Client: The target is the PAS domain S-box protein from Zooshikella ganghwensis.
Target sequence: MINLPKGTKLKLGIDQLDFLIEQLSDPVVAVDRQLIIVSYNKAAEACFQYTKDEVIGKHLNMLMPDNFHTNHNQLAEKYMKDNEPPRSMNNRKTLIYAKRKDGYEFLIKVAISNWHMSGQQYALAIINSFESIAKK
Starting nanobody, numbered straight along the chain: QVQLQESGGGLVQPGGSLRLSCTASESTDSIQIIGWYRQISGKERELVARILIDFGMMDYSDSVKGRFTITRDNTKNTVYLQMNSLKRGDTAVYYCNAIIDRNDEVISIWGQGTQVTVSS

In silico complex, binder last:
Amino acid sequence: MINLPKGTKLKLGIDQLDFLIEQLSDPVVAVDRQLIIVSYNKAAEACFQYTKDEVIGKHLNMLMPDNFHTNHNQLAEKYMKDNEPPRSMNNRKTLIYAKRKDGYEFLIKVAISNWHMSGQQYALAIINSFESIAKK
Amino acid sequence: QVQLQESGGGLVQPGGSLRLSCTASESTDSIQIIGWYRQISGKERELVARILIDFGMMDYSDSVKGRFTITRDNTKNTVYLQMNSLKRGDTAVYYCNAIIDRNDEVISIWGQGTQVTVSS
């Protein structure tokens, strides 16, 4: 049972999303329809080496190599525009390179879903990273 | 099991050209990224060029842009590296690499490498 102080206003949508993703142990990034980062949990900080304060309000492109921006943006925009159902990490179209703050590139796989809260649409990505290379 | 076979390496003069080939041993939809890395003696292996197959995107290192071209023949499971305007600094062992994704199993497969030597 949750007691709310009198006069408390819940910010439906982003505050609720932010609370939920902080409970997850996997890296999670959420963006709006303009691909602006609106939620980013502690596991994502460890994964990408950016603090939450560094990325909130910035474009998703900062987390990936420059040459992938246009094609990835088009794919992400289409996913949200078509309001597609959740995609698991087994979807081959979600295997792509990401980039840490230090410039290191690594492979990620994402499970993505569309979320609608308070008349706003978000895409939420749960991330699995693959930094090691199989030895010969 | 996917195996990669490189060919096309050799000795070439500065300004010359070579074409490397890399053929996957079996046809598979699971290859997502394929390309070329090189190891210059005394240095770590570095990206040369790669194709993100589902995106149809090519990614080149700055040192080879404008001189090297990566292409793929979908019907032959083969990727090519056309290397033009070769420089002595391009001397290296060139490795084919494939990133394979099968049912949550993401692995990196390497060829044995082919020597490219640029000398007068």
Everything said here about structure and binding is computed; nothing has been measured.

Client: Would R50K together with V106S make the binder better?

Consultant: Probably not; the mutant is predicted to be far worse, so the starting sequence stays the working design. R50, in CDR2, hydrogen-bonds to target Y97 and forms a salt bridge with target E105. V106, in CDR3, rests against target F130. The model can't place the mutant confidently, so its new contacts can't be read. Lysine keeps the positive charge, which suggests that charge alone isn't enough at 50.

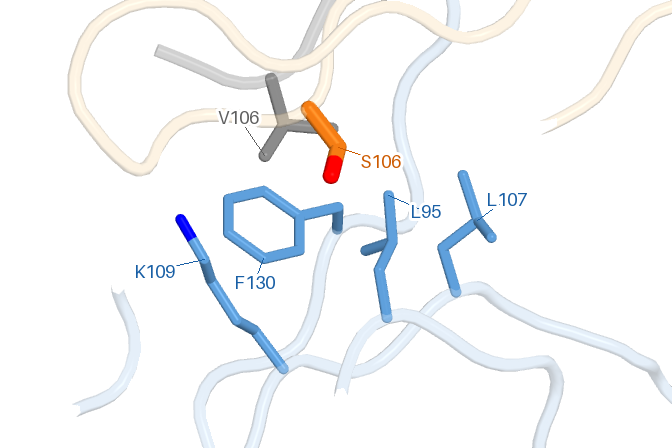
V106S beside target residues L95, L107, K109 and F130, laid onto the earlier design's pose, with the old side chain gray, the new one orange and the target blue. Only one of the repeated predictions is pictured each time, with dashes for its possible hydrogen bonds; the text goes by what most predictions agree on, which may be fewer bonds.

Client: Gain, loss or no change from S30L, D54S and D59E?

Consultant: Loss, a plain one by prediction, and none of the three is kept. In CDR1, S30 only grazes target R92. In CDR2, D54 lies against target K93, while D59 hydrogen-bonds to target N67 and also touches F68. No reliable pose comes back for this mutant either. Glutamate has aspartate's charge but is longer, so a poor fit at 59 is possible, though any of the three could be to blame.

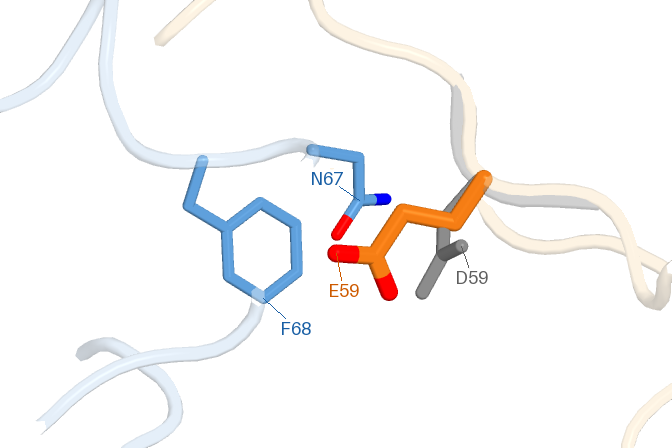
D59E beside target residues N67 and F68, laid onto the earlier design's pose.

Client: I'd welcome your opinion on whether M57W with I107Y pushes the affinity of the binder up or down.

Consultant: Up, and by a large margin in the predictions; both replacements enter the working design. M57, in CDR2, touches target F68 and N71. W57 covers those and adds H72, L75 and I96. In CDR3, I107 has no steady contact, and Y107 merely brushes target I133. The likely reason is tryptophan's broad aromatic surface, although the pair is only tested together.

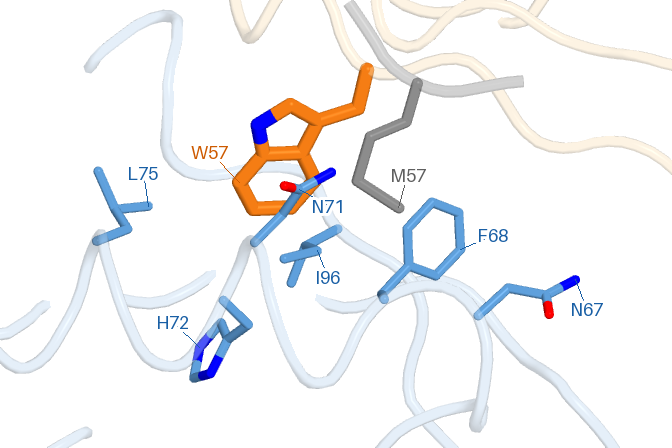
M57W beside target residues N67, F68, N71, H72, L75 and I96.

Client: Would D29I with D59A make the binder better?

Consultant: Probably not; it looks far worse, and the working design stands. I29 loses the hydrogen bond that the backbone of D29, in CDR1, makes to target R92. A59 still touches target N67 and F68, but alanine's side chain can't hydrogen-bond, so D59's bond to N67 goes. R50 also loses its hydrogen bond to target Y97. A new one from D54 to target T94 doesn't appear to compensate.

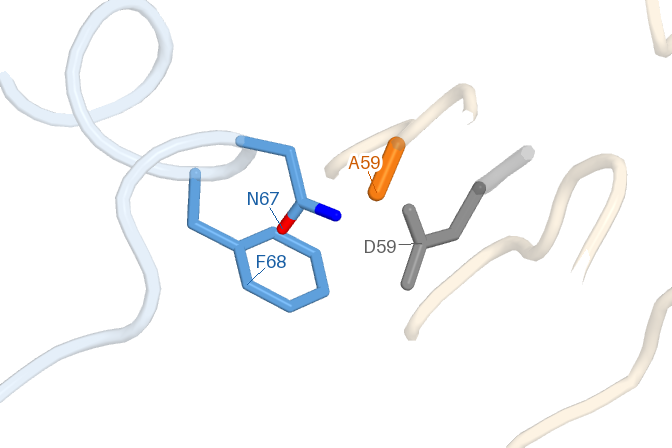
D59A beside target residues N67 and F68.

Client: Gain, loss or no change from D54Q and W57Y?

Consultant: Loss, and a large one in the model; neither is carried forward. The binder settles in a different pose. Q54 now meets target S113, W115 and H116 instead of K93, and Y57 hydrogen-bonds to target D26 and touches I126, leaving the whole patch that W57 covers. Tyrosine is aromatic but smaller, so it may hold that patch less well. Which replacement moves the binder is unclear.

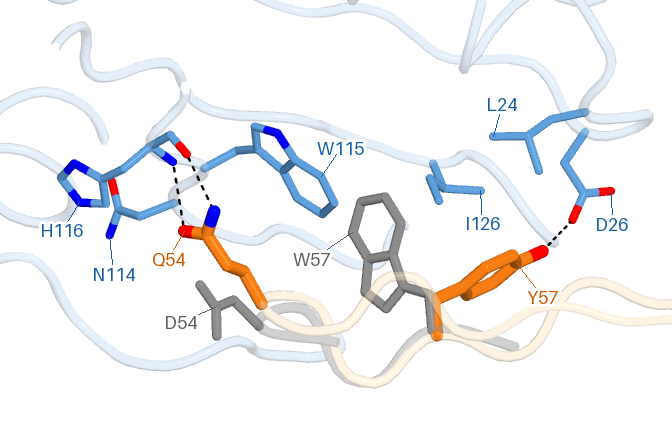
W57Y and D54Q beside target residues L24, D26, N114, W115, H116 and I126, with the old binder laid onto the new pose.

Client: What is your opinion of R50Q with L52V: does it push the affinity up or down?

Consultant: Down, far down by prediction, so the working design keeps R50 and L52. Q50 still hydrogen-bonds to target Y97 but, being uncharged, can't keep the salt bridge with target E105. L52, its CDR2 neighbour, sits on target F68 and Y97; the smaller V52 just skims F68 and L95. D104 gains a salt bridge with target K109, yet the mutant still ranks far lower.

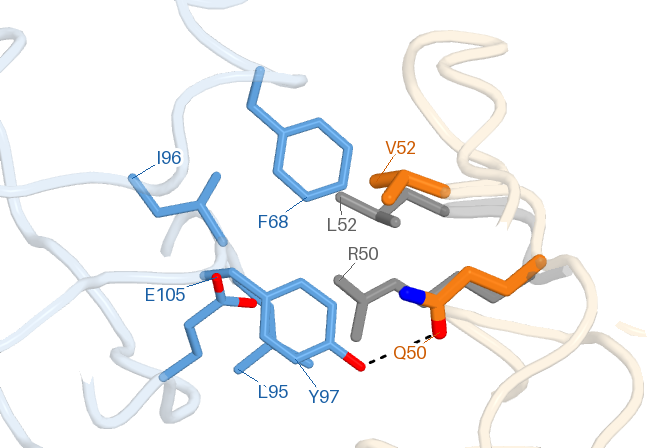
R50Q and L52V beside target residues F68, L95, I96, Y97 and E105.

Client: Would F55L with W57L make the binder better?

Consultant: Probably not; the prediction is much worse, and both are dropped. L57 holds on to target N71, H72 and L75 but gives up F68 and I96, plausibly because leucine is smaller than tryptophan. At 55, also in CDR2, contact moves from target L75 and K93 to T94 and I96. The salt bridge from R50 to target E105 disappears too. The two effects can't be separated here.

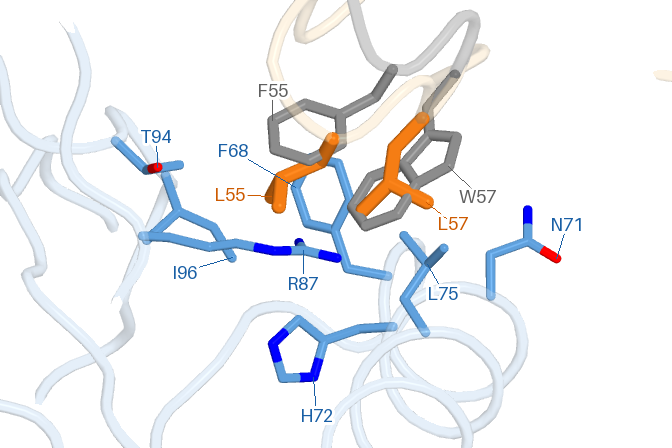
W57L and F55L beside target residues F68, N71, H72, L75, R87, T94 and I96.

Client: Gain, loss or no change from F55L again, this time with D54Y and with W57 left alone?

Consultant: Gain, a plain one by prediction, and both replacements join the working design. Y54 lies against target K93, as D54 does. L55 touches target L75 and I96 only lightly, less than F55 touches its neighbours. Elsewhere, L52 reaches target I96 and D104 forms a salt bridge with K109. These contacts don't clearly show which replacement helps, or why.

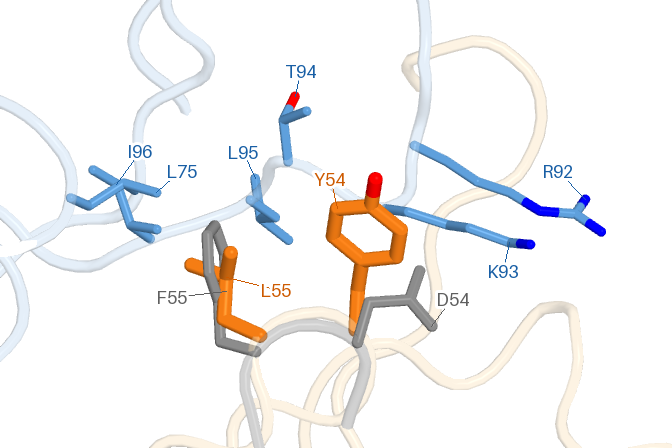
F55L and D54Y beside target residues L75, R92, K93, T94, L95 and I96.

Client: I'd like your view on whether Y54S with L55V pushes the affinity up or down.

Consultant: Down, by a wide margin in the predictions; the working design keeps Y54 and L55. S54 leaves target K93 and only grazes T94 and L95, while V55 grazes L75 and T94. R50 loses its contact with target F68, and the backbone of Y60 its hydrogen bond to N67. Both new side chains are smaller, which probably leaves this edge of the target less covered.

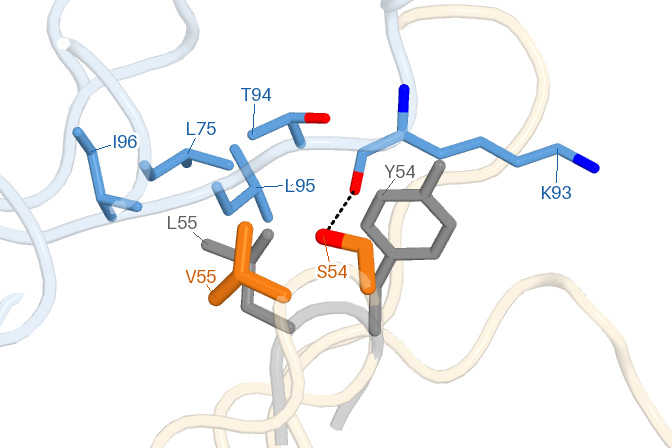
L55V and Y54S beside target residues L75, K93, T94, L95 and I96.

Client: Would W57L with Y107I make the binder better?

Consultant: Probably not; it comes out far worse, and W57 and Y107 remain. L57 keeps target F68 and N71 but loses H72 and L75. Y54 picks up L75 and I96, and L55 picks up F68, without rescuing the prediction. I107 brushes target I133 just as Y107 does, so the visible difference lies mostly at 57, where leucine again offers less surface than tryptophan.

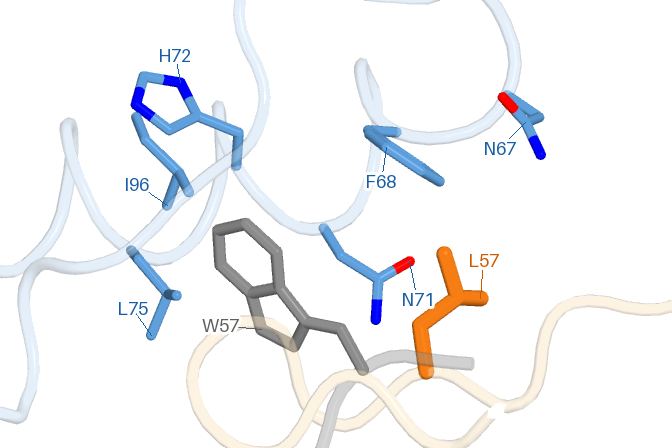
W57L beside target residues N67, F68, N71, H72, L75 and I96.

Client: Gain, loss or no change from S30E, Q32D and L55T?

Consultant: Loss, a large one by prediction, and the working design is unchanged. In CDR1, D32 gains a salt bridge with target R92, but gives up the hydrogen bond Q32 makes to the backbone of target K93. E30 adds a backbone hydrogen bond to R92, and T55 one to N71. Meanwhile W57 shifts off target H72 and L75. The new polar contacts apparently don't pay for what is lost.

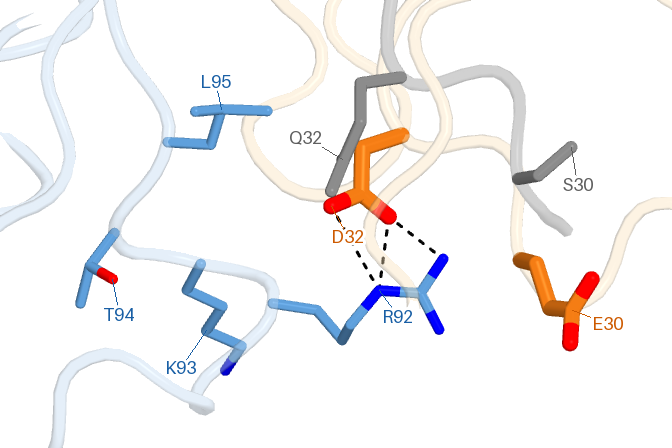
Q32D and S30E beside target residues R92, K93, T94 and L95.

Client: Do L52T, W57L and E105R together push the affinity up or down, in your opinion?

Consultant: Down, and steeply, according to the model; none is adopted. The pose shifts. T52 keeps target I96 but loses F68 and Y97, as might be expected of a smaller, more polar side chain. L57 loses N71, D59 its hydrogen bond to N67, and V106 its contact with F130. Binder residue 105, in CDR3, touches nothing steadily before or after.

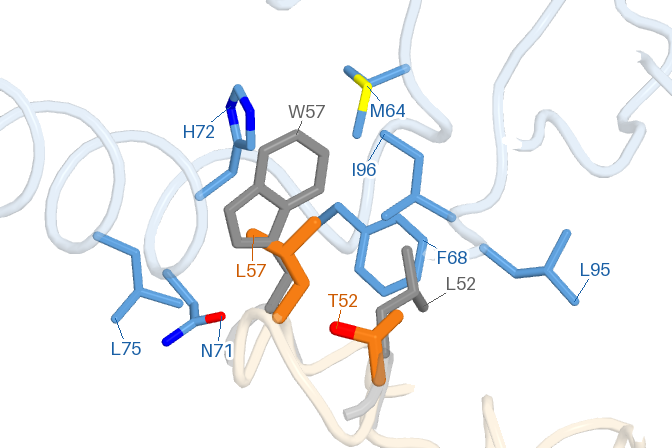
W57L and L52T beside target residues M64, F68, N71, H72, L75, L95 and I96, with the old binder laid onto the new pose.

Client: Would S30Y with I99T make the binder better?

Consultant: Probably not; it looks plainly worse, and the working design stays put. Y30 finds no steady contact, and neither does S30. In CDR3, I99 rests on target L107, whereas T99 only skims L107 and L95, perhaps because threonine is more polar. The salt bridge between D104 and target K109 is also lost.

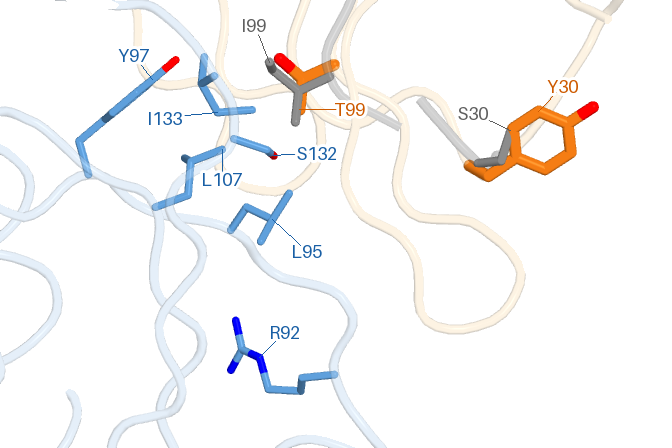
I99T and S30Y beside target residues R92, L95, Y97, L107, S132 and I133.

Client: Gain, loss or no change from Q32E, I34M and R102I?

Consultant: Gain, a plain one in the predictions, and all three enter the working design. E32's side chain hydrogen-bonds to the backbone of target L95, where Q32's bonds to that of K93; both touch L95. Positions 34, in CDR1, and 102, in CDR3, have no steady contact either way. The contacts barely change, so they don't explain the gain. Negative charge at 32 isn't a sufficient answer, given how Q32D fares.

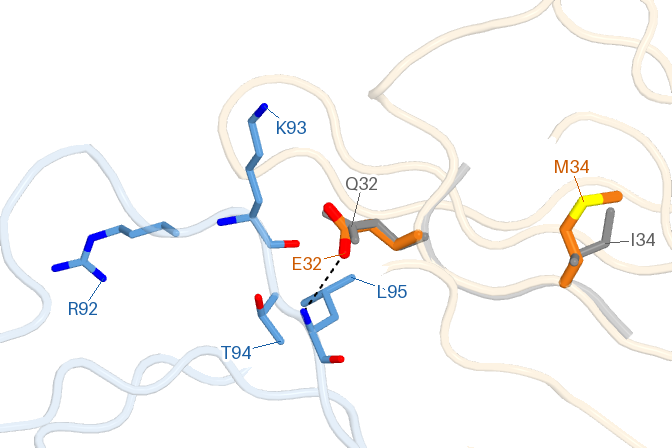
Q32E and I34M beside target residues R92, K93, T94 and L95.

Client: Your opinion on D29W with V106M: affinity up or down?

Consultant: Down, far down by prediction, so D29 and V106 stay. M106 keeps target L95 and F130 and adds K109 and I133, so extra contact doesn't guarantee a better prediction. W29 loses D29's light touch on target K93, and E32 loses its hydrogen bond to L95. The contacts don't settle which replacement does the harm.

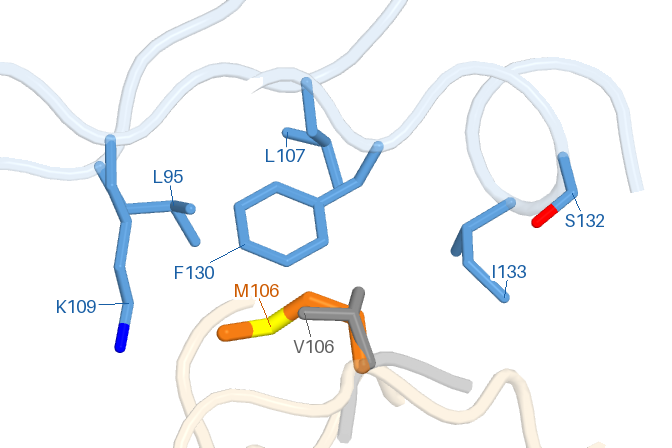
V106M beside target residues L95, L107, K109, F130, S132 and I133.

Client: Would E32V, Y54L and D59E make the binder better?

Consultant: Probably not; it is predicted to be far worse, and all three are rejected. No trustworthy pose emerges, so only the starting contacts can be described: E32 bonded to target L95, Y54 grazing K93, and D59 bonded to N67. Valine's side chain can't replace E32's hydrogen bond, which may contribute.

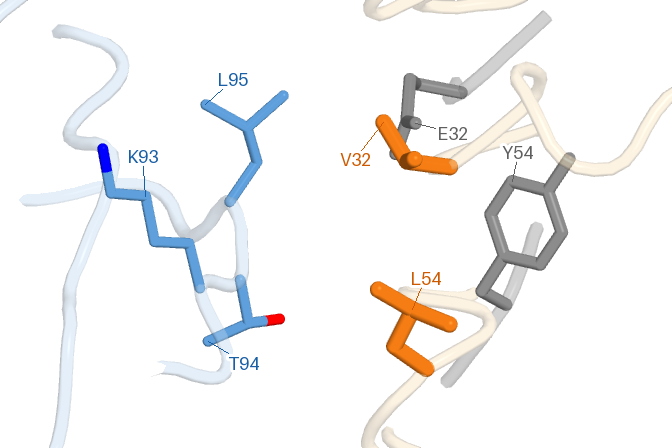
E32V and Y54L beside target residues K93, T94 and L95.

Client: Which design is best overall, then?

Consultant: The working design as it stands, carrying Q32E, I34M, D54Y, F55L, M57W, R102I and I107Y. It is predicted to be far better than the start, with a confident interface.
Best design: QVQLQESGGGLVQPGGSLRLSCTASESTDSIEIMGWYRQISGKERELVARILIYLGWMDYSDSVKGRFTITRDNTKNTVYLQMNSLKRGDTAVYYCNAIIDINDEVYSIWGQGTQVTVSS

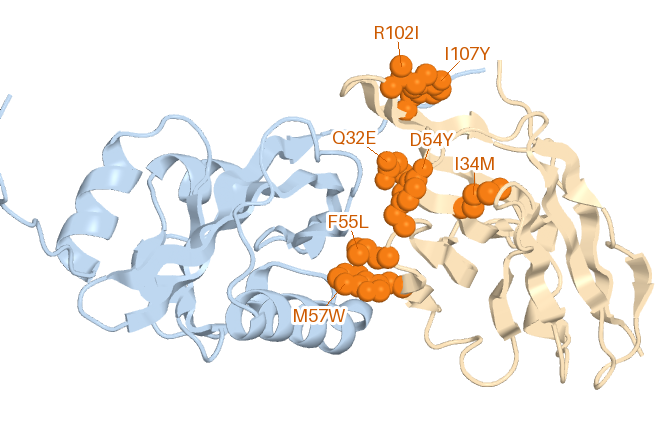
The whole complex, target pale blue and binder pale orange, with the side chains that differ from the start as orange spheres.

Client: What does this target want from a binder?

Consultant: The predictions favor a broad aromatic at 57, over target F68, N71, H72 and L75: every mutant with leucine or tyrosine there falls far behind. They favor arginine at 50, which pairs with target Y97 and E105; lysine and glutamine both fare badly. Position 52 suits leucine rather than valine or threonine, and 59 suits aspartate, bonded to target N67, rather than alanine or glutamate.

At 54 and 55, tyrosine and leucine do well together, while mutants with serine at 54, or valine or threonine at 55, do not. Glutamate at 32 looks suitable; aspartate and valine don't. In CDR3, valine at 106 sits against target L95 and F130, and both serine and methionine there accompany losses. D101 and D104 face target K109, but neither is varied, so their value is only inferred.

What to avoid, then, is trimming the side chains that cover the target's greasy patch, removing the charge at 50, or judging a mutant by its number of contacts. Every replacement here is tested in company, so each of these lessons is a lean, not a proof.